This site asks a binder to cover a patchwork of aromatic and aliphatic side chains interrupted by charged and polar groups. Burying the greasy patches releases ordered water, but any polar group buried along with them needs a new partner. The target is a [ribosomal protein bS18]-alanine N-acetyltransferase from a Deltaproteobacteria bacterium, and the binder is a 63-residue minibinder that presents two helices to it.

Target sequence: MRREDLLGVLDIERRSFAQPWSRAFFEKELATPFARLVVAVEEGRSGPAVVGYTCRWRVTDEVHVLNVAVHPERRGRGFGRLLLEGIVGEARSSRARVVYLEVRAGNVVARRLYRSLGFRELGIRRGYYGPGQDAIVMELRLGYW

Starting binder: GYDFDSEEDRETYEDLKAFIRYAREALAAGKLPEGDAANLRRQLPIAERLVADMERRFRAPDR

Modelled complex:
Amino acid sequence: MRREDLLGVLDIERRSFAQPWSRAFFEKELATPFARLVVAVEEGRSGPAVVGYTCRWRVTDEVHVLNVAVHPERRGRGFGRLLLEGIVGEARSSRARVVYLEVRAGNVVARRLYRSLGFRELGIRRGYYGPGQDAIVMELRLGYW
Amino acid sequence: GYDFDSEEDRETYEDLKAFIRYAREALAAGKLPEGDAANLRRQLPIAERLVADMERRFRAPDR
């Protein structure tokens, strides 16, 4: 990821979340050895533009998706699926056994997408996103390696 | 001690423990922006579970 990609990531983050990560937080994630920040870019007339990003941790044979976001003006075009397929593909090629994520309980669209990729709903974390903002924990098993 | 399967696993374990120490100290200091603090509070239990799992998985016999 390039420095100018981080500016695009910050713009998406601030538009997408009530409690966005700061630039400093993203810089610390980039310095964290088990963390990966990956961007999706779209070629345009003025060069590549960041249209989405993911942040995930890889620890032993587990992948934890911490953040998935698509630029608000690029939603509904399959970029969320593309980002998730990229995470799953990398997890398979590096022989991870499982991918975990959390999603807001009320985010029916995202939950449907994750289920279509093979994720199963495991349980609820109450207040994960704030008071009354529960998360659904989801798991994709990839197999034995 | 612990018998990790690889040097990468040992390094990851040590990095996770360092992250946990950092996160606890940063949250206790109370000087983080709200969004960063909220995200560390969400990340910390994940890191703690991962460390506990690694300790159980890689525990050396007769320790």

All structures here are computed, and calculation rather than experiment decides whether a mutation strengthens binding, weakens it or leaves it alone. Each mutant is built on and compared with the working design, meaning the best one so far.

## Position 38, valine

Changing the binder's alanine 38 to valine leaves predicted affinity about the same. Neither side chain makes steady contact with the target from this spot on the second helix, so the added methyl groups seem to have nothing to bury. Ala38 stays.

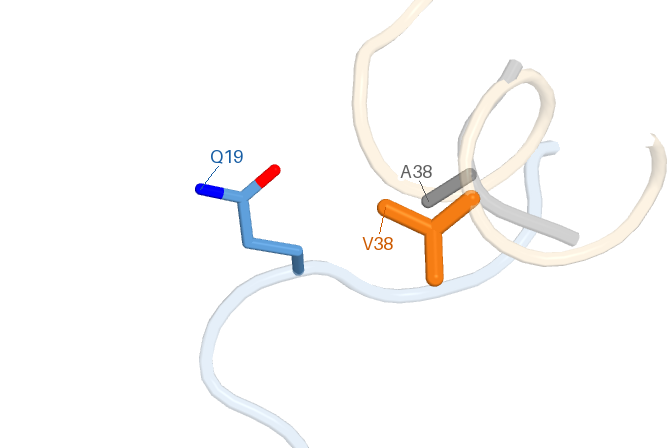
Alanine 38 to valine near target Gln19, with the old side chain gray, the new one orange and target residues blue. Dashes in these pictures mark polar contacts in a single prediction; some don't hold up in repeat predictions, and the text doesn't count them.

## Position 57, lysine

Arginine 57 to lysine is expected to have little effect on affinity. Near the end of the second helix, the arginine only grazes target Thr60 and Asp61. Lysine keeps the positive charge but makes no lasting contact, suggesting that little was at stake. It is not kept.

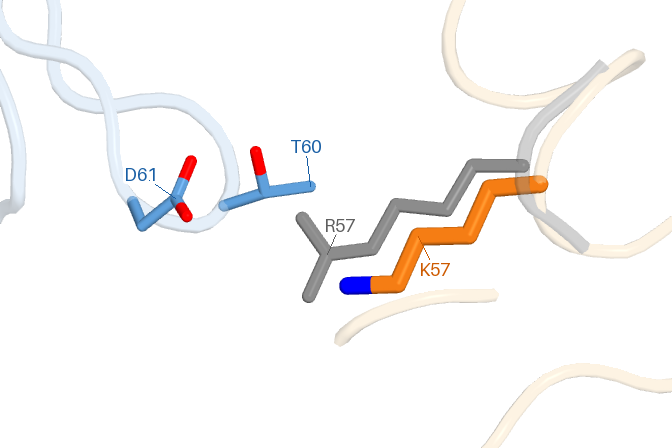
Arginine 57 to lysine, with target Thr60 and Asp61.

## Position 16, tyrosine

Leucine 16 to tyrosine brings a large predicted loss. From the first helix, leucine nestles against target Phe34 and Val59. Tyrosine still meets Phe34 and forms a hydrogen bond to the backbone of target Arg58, but loses Val59. A long, rigid ring probably fits this nonpolar spot too poorly for the new bond to compensate, and Leu16 remains.

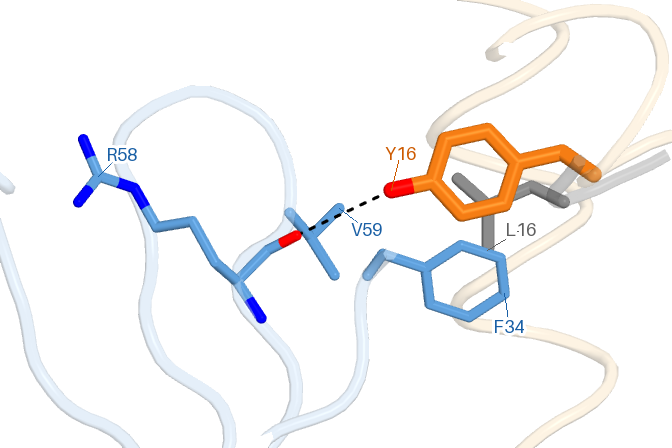
Leucine 16 to tyrosine, with target Phe34, Arg58 and Val59.

## Position 57, glutamate

With arginine 57 to glutamate, predicted binding is essentially unchanged. The slight touch on target Thr60 and Asp61 disappears, as it does with lysine. Since even reversing the charge makes no clear difference, this position appears to contribute little in the present design, which keeps its arginine.

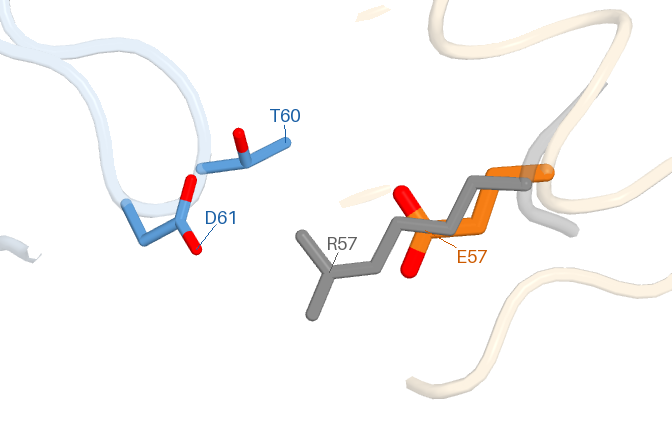
Arginine 57 to glutamate, with target Thr60 and Asp61.

## Position 16, tryptophan

Leucine 16 to tryptophan is predicted to impair binding severely. The indole keeps both of leucine's partners, target Phe34 and Val59, and also reaches target Trp57. However, binder Ala47 loses its own contact with Trp57. Taken with the tyrosine result, this suggests that a bulky ring here disturbs how the helices sit, however many neighbors it touches. Leucine is retained.

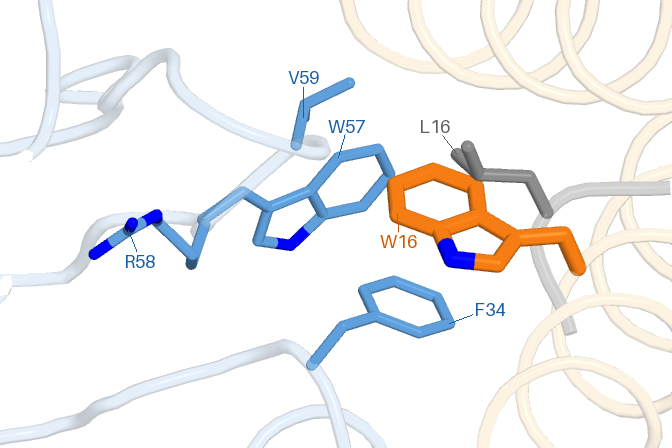
Leucine 16 to tryptophan, with target Phe34, Trp57, Arg58 and Val59.

## Position 46, leucine

Predicted affinity increases with isoleucine 46 to leucine. Both isomers lie against target Trp57 and His64, and binder Arg49 actually loses its hydrogen bond to His64, so the contacts alone do not explain the gain. Leucine branches farther from the backbone, which may suit both the second helix and the rings it faces. This mutant becomes the working design.

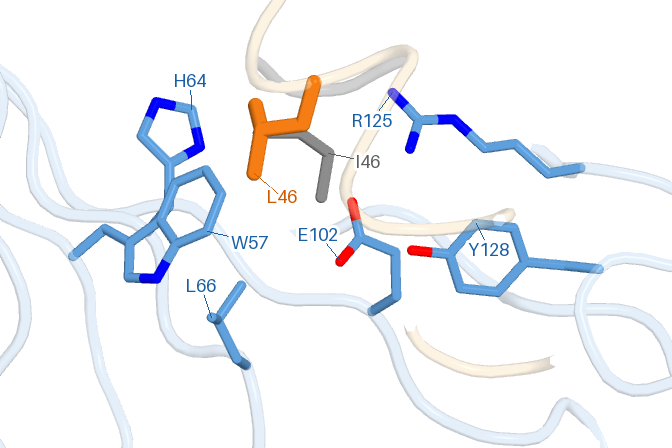
Isoleucine 46 to leucine, with target Trp57, His64, Leu66, Glu102, Arg125 and Tyr128.

## Position 42, histidine

Arginine 42 to histidine yields neither a predicted gain nor a loss. The arginine extends from the second helix to rest on target Tyr128 and Tyr129. Histidine gives up Tyr129 but stays against Tyr128 and hydrogen-bonds to its backbone. The exchange looks roughly even, and Arg42 stays.

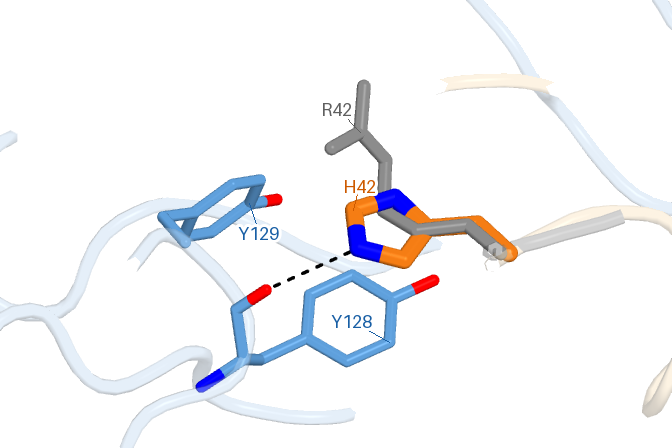
Arginine 42 to histidine, with target Tyr128 and Tyr129.

## Position 45, alanine

Proline 45 to alanine is expected to enhance affinity. Neither residue has a steady target contact, but the surrounding interface shifts. Binder Asp9 now meets target Thr60, binder Glu34 leaves target Gln19, and binder Asn39 trades its hydrogen bond with target Trp21 for one with the Gln19 backbone.

Proline lacks the amide hydrogen that a helix needs for its backbone bonding, so alanine plausibly lets the second helix settle into a better shape. The working design now carries both Leu46 and Ala45.

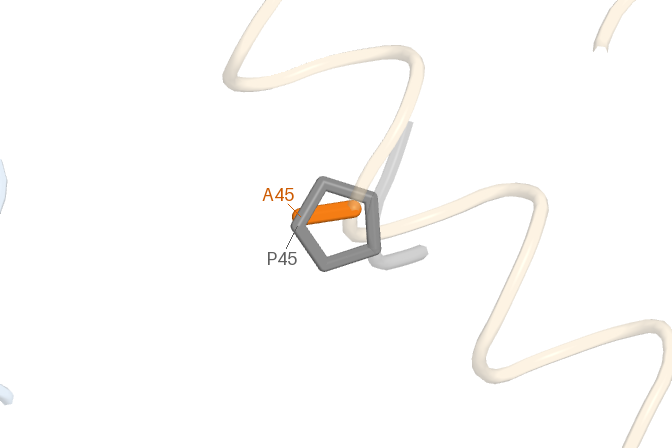
Proline 45 to alanine, with no target residue close enough to be drawn.

## Position 42, histidine alongside Ala45

On this updated helix, arginine 42 to histidine again preserves predicted affinity. Arginine now contacts only target Tyr128, and histidine keeps that contact while adding a hydrogen bond to the same residue's backbone. The bond may simply replace one made with water, which would bring little net benefit. Arg42 is kept.

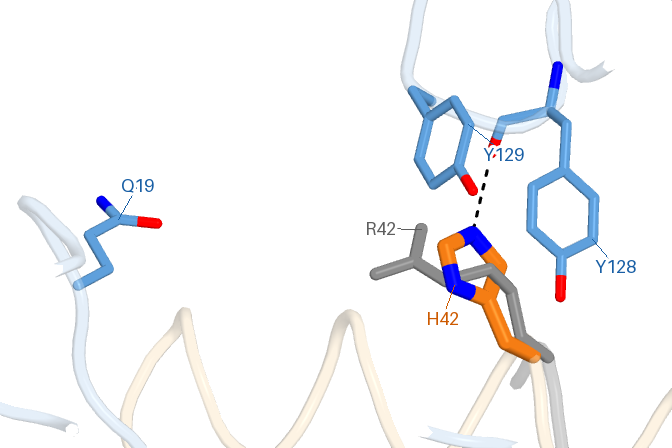
Arginine 42 to histidine, with target Gln19, Tyr128 and Tyr129.

## Position 19, leucine

Phenylalanine 19 to leucine makes the binder about equally likely to bind, by the model. The first-helix ring spans target Phe34 and Trp57, whereas leucine reaches only Trp57. Meanwhile binder Thr12 picks up Phe34 and binder Gln43 gains a hydrogen bond to target Lys28, perhaps making up the difference. Phe19 remains.

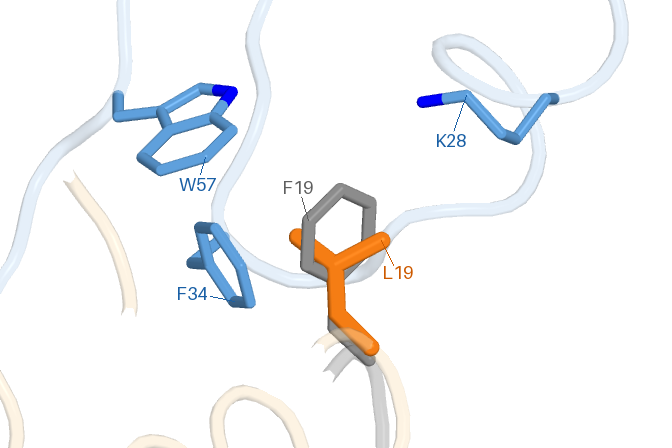
Phenylalanine 19 to leucine, with target Lys28, Phe34 and Trp57.

## Position 43, tryptophan

For glutamine 43 to tryptophan, predicted affinity decreases. Glutamine, midway along the second helix, lies against target Phe25 and Trp57 and hydrogen-bonds to Glu29. Tryptophan touches target Trp21, Glu29, Cys55, Trp57 and Leu66, but loses that bond and the Phe25 contact. Binder Asn39 also switches its bond from the Gln19 backbone back to Trp21.

Covering a carboxylate without giving it a partner is costly, and that may outweigh the extra nonpolar contact. The working design keeps Gln43.

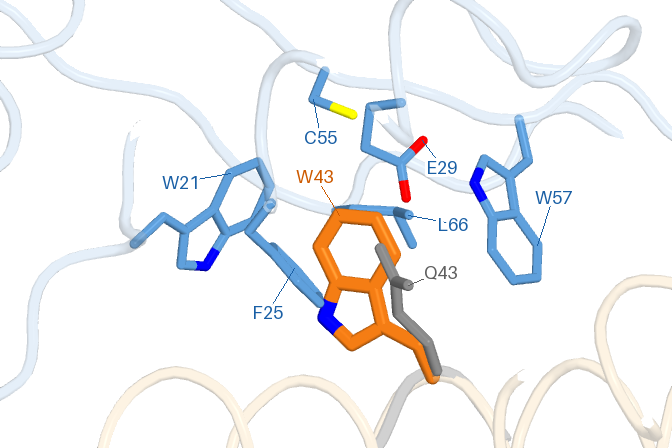
Glutamine 43 to tryptophan, with target Trp21, Phe25, Glu29, Cys55, Trp57 and Leu66.

## Position 38, valine alongside Ala45 and Leu46

Alanine 38 to valine once more has no clear effect on predicted binding. Alanine now brushes target Gln19, and valine makes fuller contact with it. Touching a flexible polar side chain at the rim probably buries little useful surface, and the mutation is not carried forward.

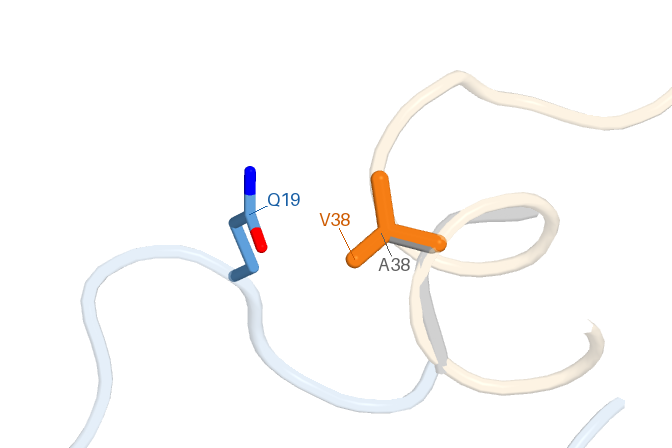
Alanine 38 to valine, with target Gln19.

## Position 22, tryptophan

Predicted affinity holds steady with tyrosine 22 to tryptophan. Either ring lies along target Lys28 from the first helix, a natural pairing for an aromatic face and a lysine. Elsewhere, binder Asn39 swaps the Gln19 backbone for Trp21, while binder Leu40 and Phe58 lose target Phe25 and Thr60, respectively. The larger ring offers no evident advantage, so Tyr22 stays.

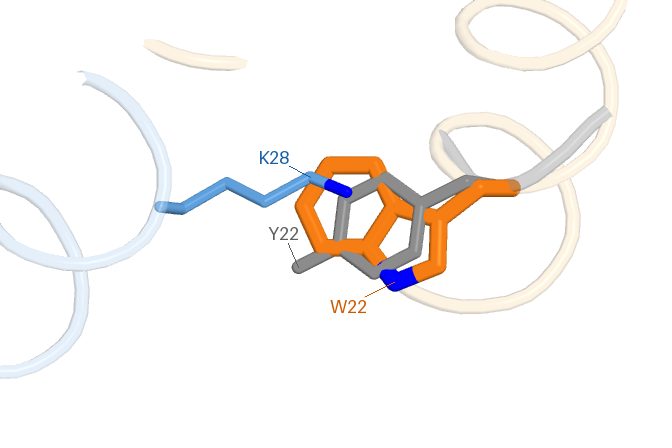
Tyrosine 22 to tryptophan, with target Lys28.

## Position 36, isoleucine

Aspartate 36 to isoleucine is expected to reduce affinity. At the start of the second helix, aspartate hydrogen-bonds to both the side chain and backbone of target Ser22 and touches Phe25. Isoleucine contacts target Trp21, Ser22 and Phe25, but its side chain cannot accept hydrogen bonds. Binder Asp9 also loses target Thr60. Leaving Ser22 without its partner is the likeliest cost, and Asp36 is retained.

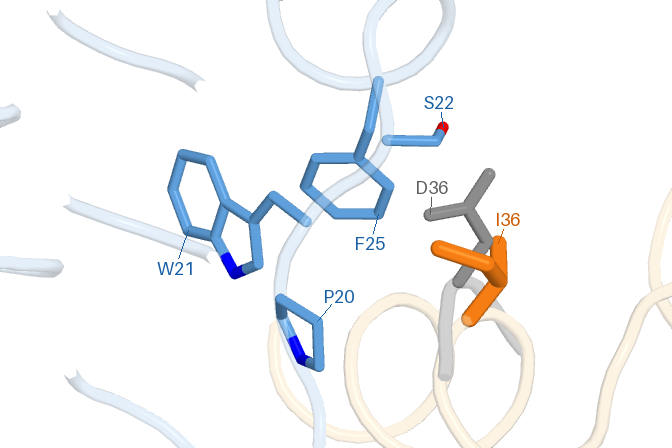
Aspartate 36 to isoleucine, with target Pro20, Trp21, Ser22 and Phe25.

## Position 6, threonine

Serine 6 to threonine is predicted to be neutral for binding. The position lies in a loop before the first helix, and neither residue makes steady contact with the target. The working design is unchanged.

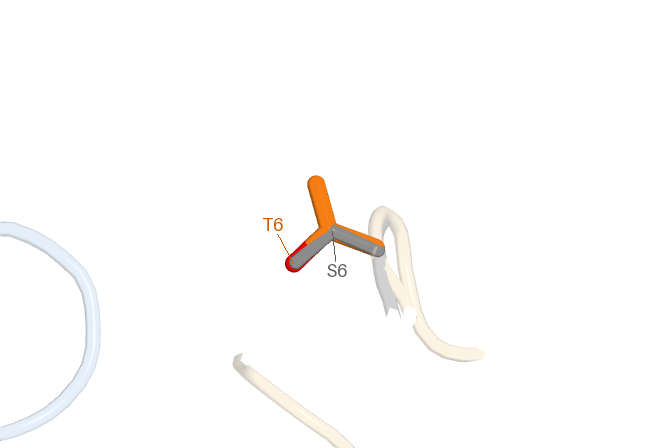
Serine 6 to threonine, with no target residue near enough to be shown.

## Position 12, valine

Threonine 12 to valine leaves expected affinity much as it was. Replacing the hydroxyl with a methyl keeps this first-helix residue on target Val59 and adds Phe34, while binder Phe58 loses target Thr60. The similar shapes of the two side chains may matter more than their polarity. Thr12 stays.

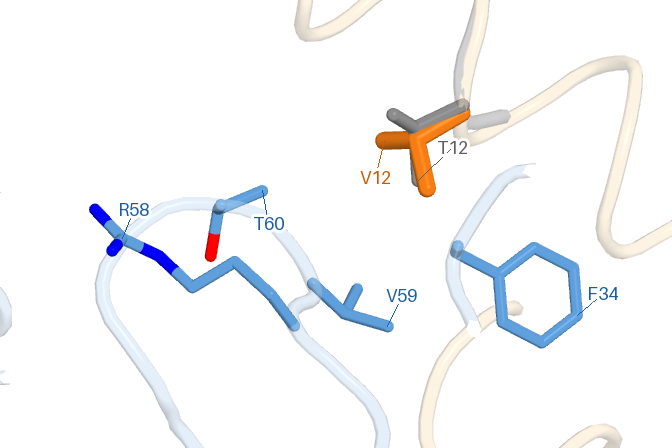
Threonine 12 to valine, with target Phe34, Arg58, Val59 and Thr60.

## Position 15, serine

No appreciable change in binding is predicted for aspartate 15 to serine. Both residues sit on the first helix against target Pro33 and Phe34. These nonpolar partners offer no salt bridge, which may be why the charge is dispensable. The working design keeps Asp15.

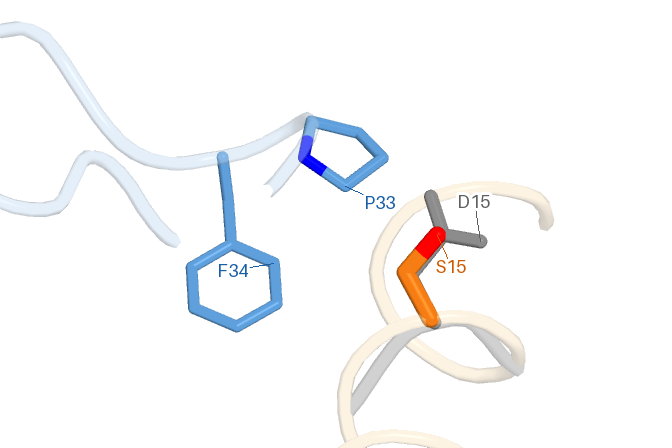
Aspartate 15 to serine, with target Pro33 and Phe34.

## Position 39, glutamine

Asparagine 39 to glutamine gives about the same predicted affinity. The longer amide stays against target Trp21 and Phe25 but loses the hydrogen bond to the Gln19 backbone. Binder Glu34 regains Gln19, while binder Leu40 and Gln43 leave Phe25 and binder Phe58 leaves Thr60. The contacts do not explain why these losses cost so little. Asn39 is kept.

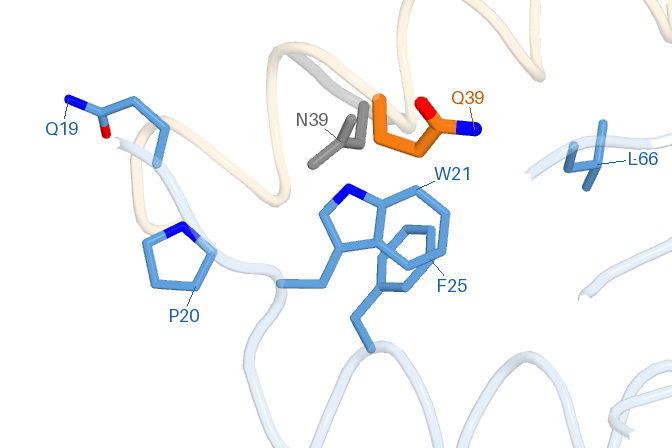
Asparagine 39 to glutamine, with target Gln19, Pro20, Trp21, Phe25 and Leu66.

## The resulting design

The best design overall carries isoleucine 46 to leucine and proline 45 to alanine. Together they give a large predicted gain over the start, and the interface is modelled with confidence.

Final binder: GYDFDSEEDRETYEDLKAFIRYAREALAAGKLPEGDAANLRRQLALAERLVADMERRFRAPDR

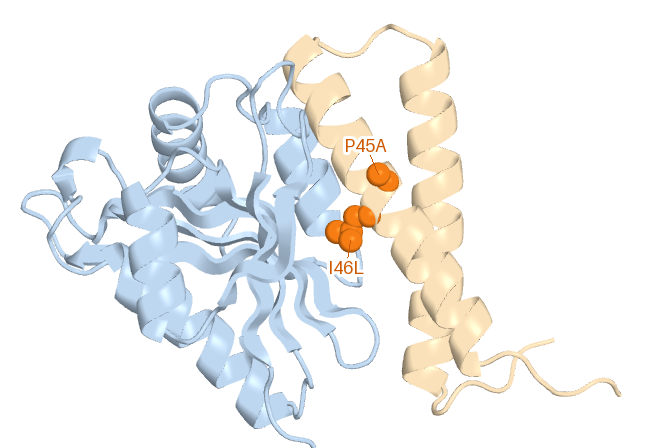
The final complex, with the target pale blue, the binder pale orange and the side chains that differ from the start shown as orange spheres.

## What this target wants

The predictions favor moderately sized nonpolar side chains over the target's Phe34, Trp57, Val59 and His64. Binder Leu16, Phe19, Leu46, Ala47 and Leu50 cover this patch. Leucine is preferred to the large aromatics at 16 and to isoleucine at 46, while 19 accepts leucine or phenylalanine. Behind the interface, alanine suits position 45 better than proline.

The predictions also favor polar partners for the target's Ser22 and Glu29, supplied by binder Asp36 and Gln43. Binder positions 12, 15, 22, 38, 39 and 42 tolerate the alternatives tried, as does the loop at 6. Binder Arg57 forms a salt bridge with target Asp61 in the final model, though replacing it made no clear difference in the starting design.

By the model, the things to avoid are bulky rings at 16, a proline at 45, and trading the hydrogen bonds at 36 or 43 for more hydrophobic contact.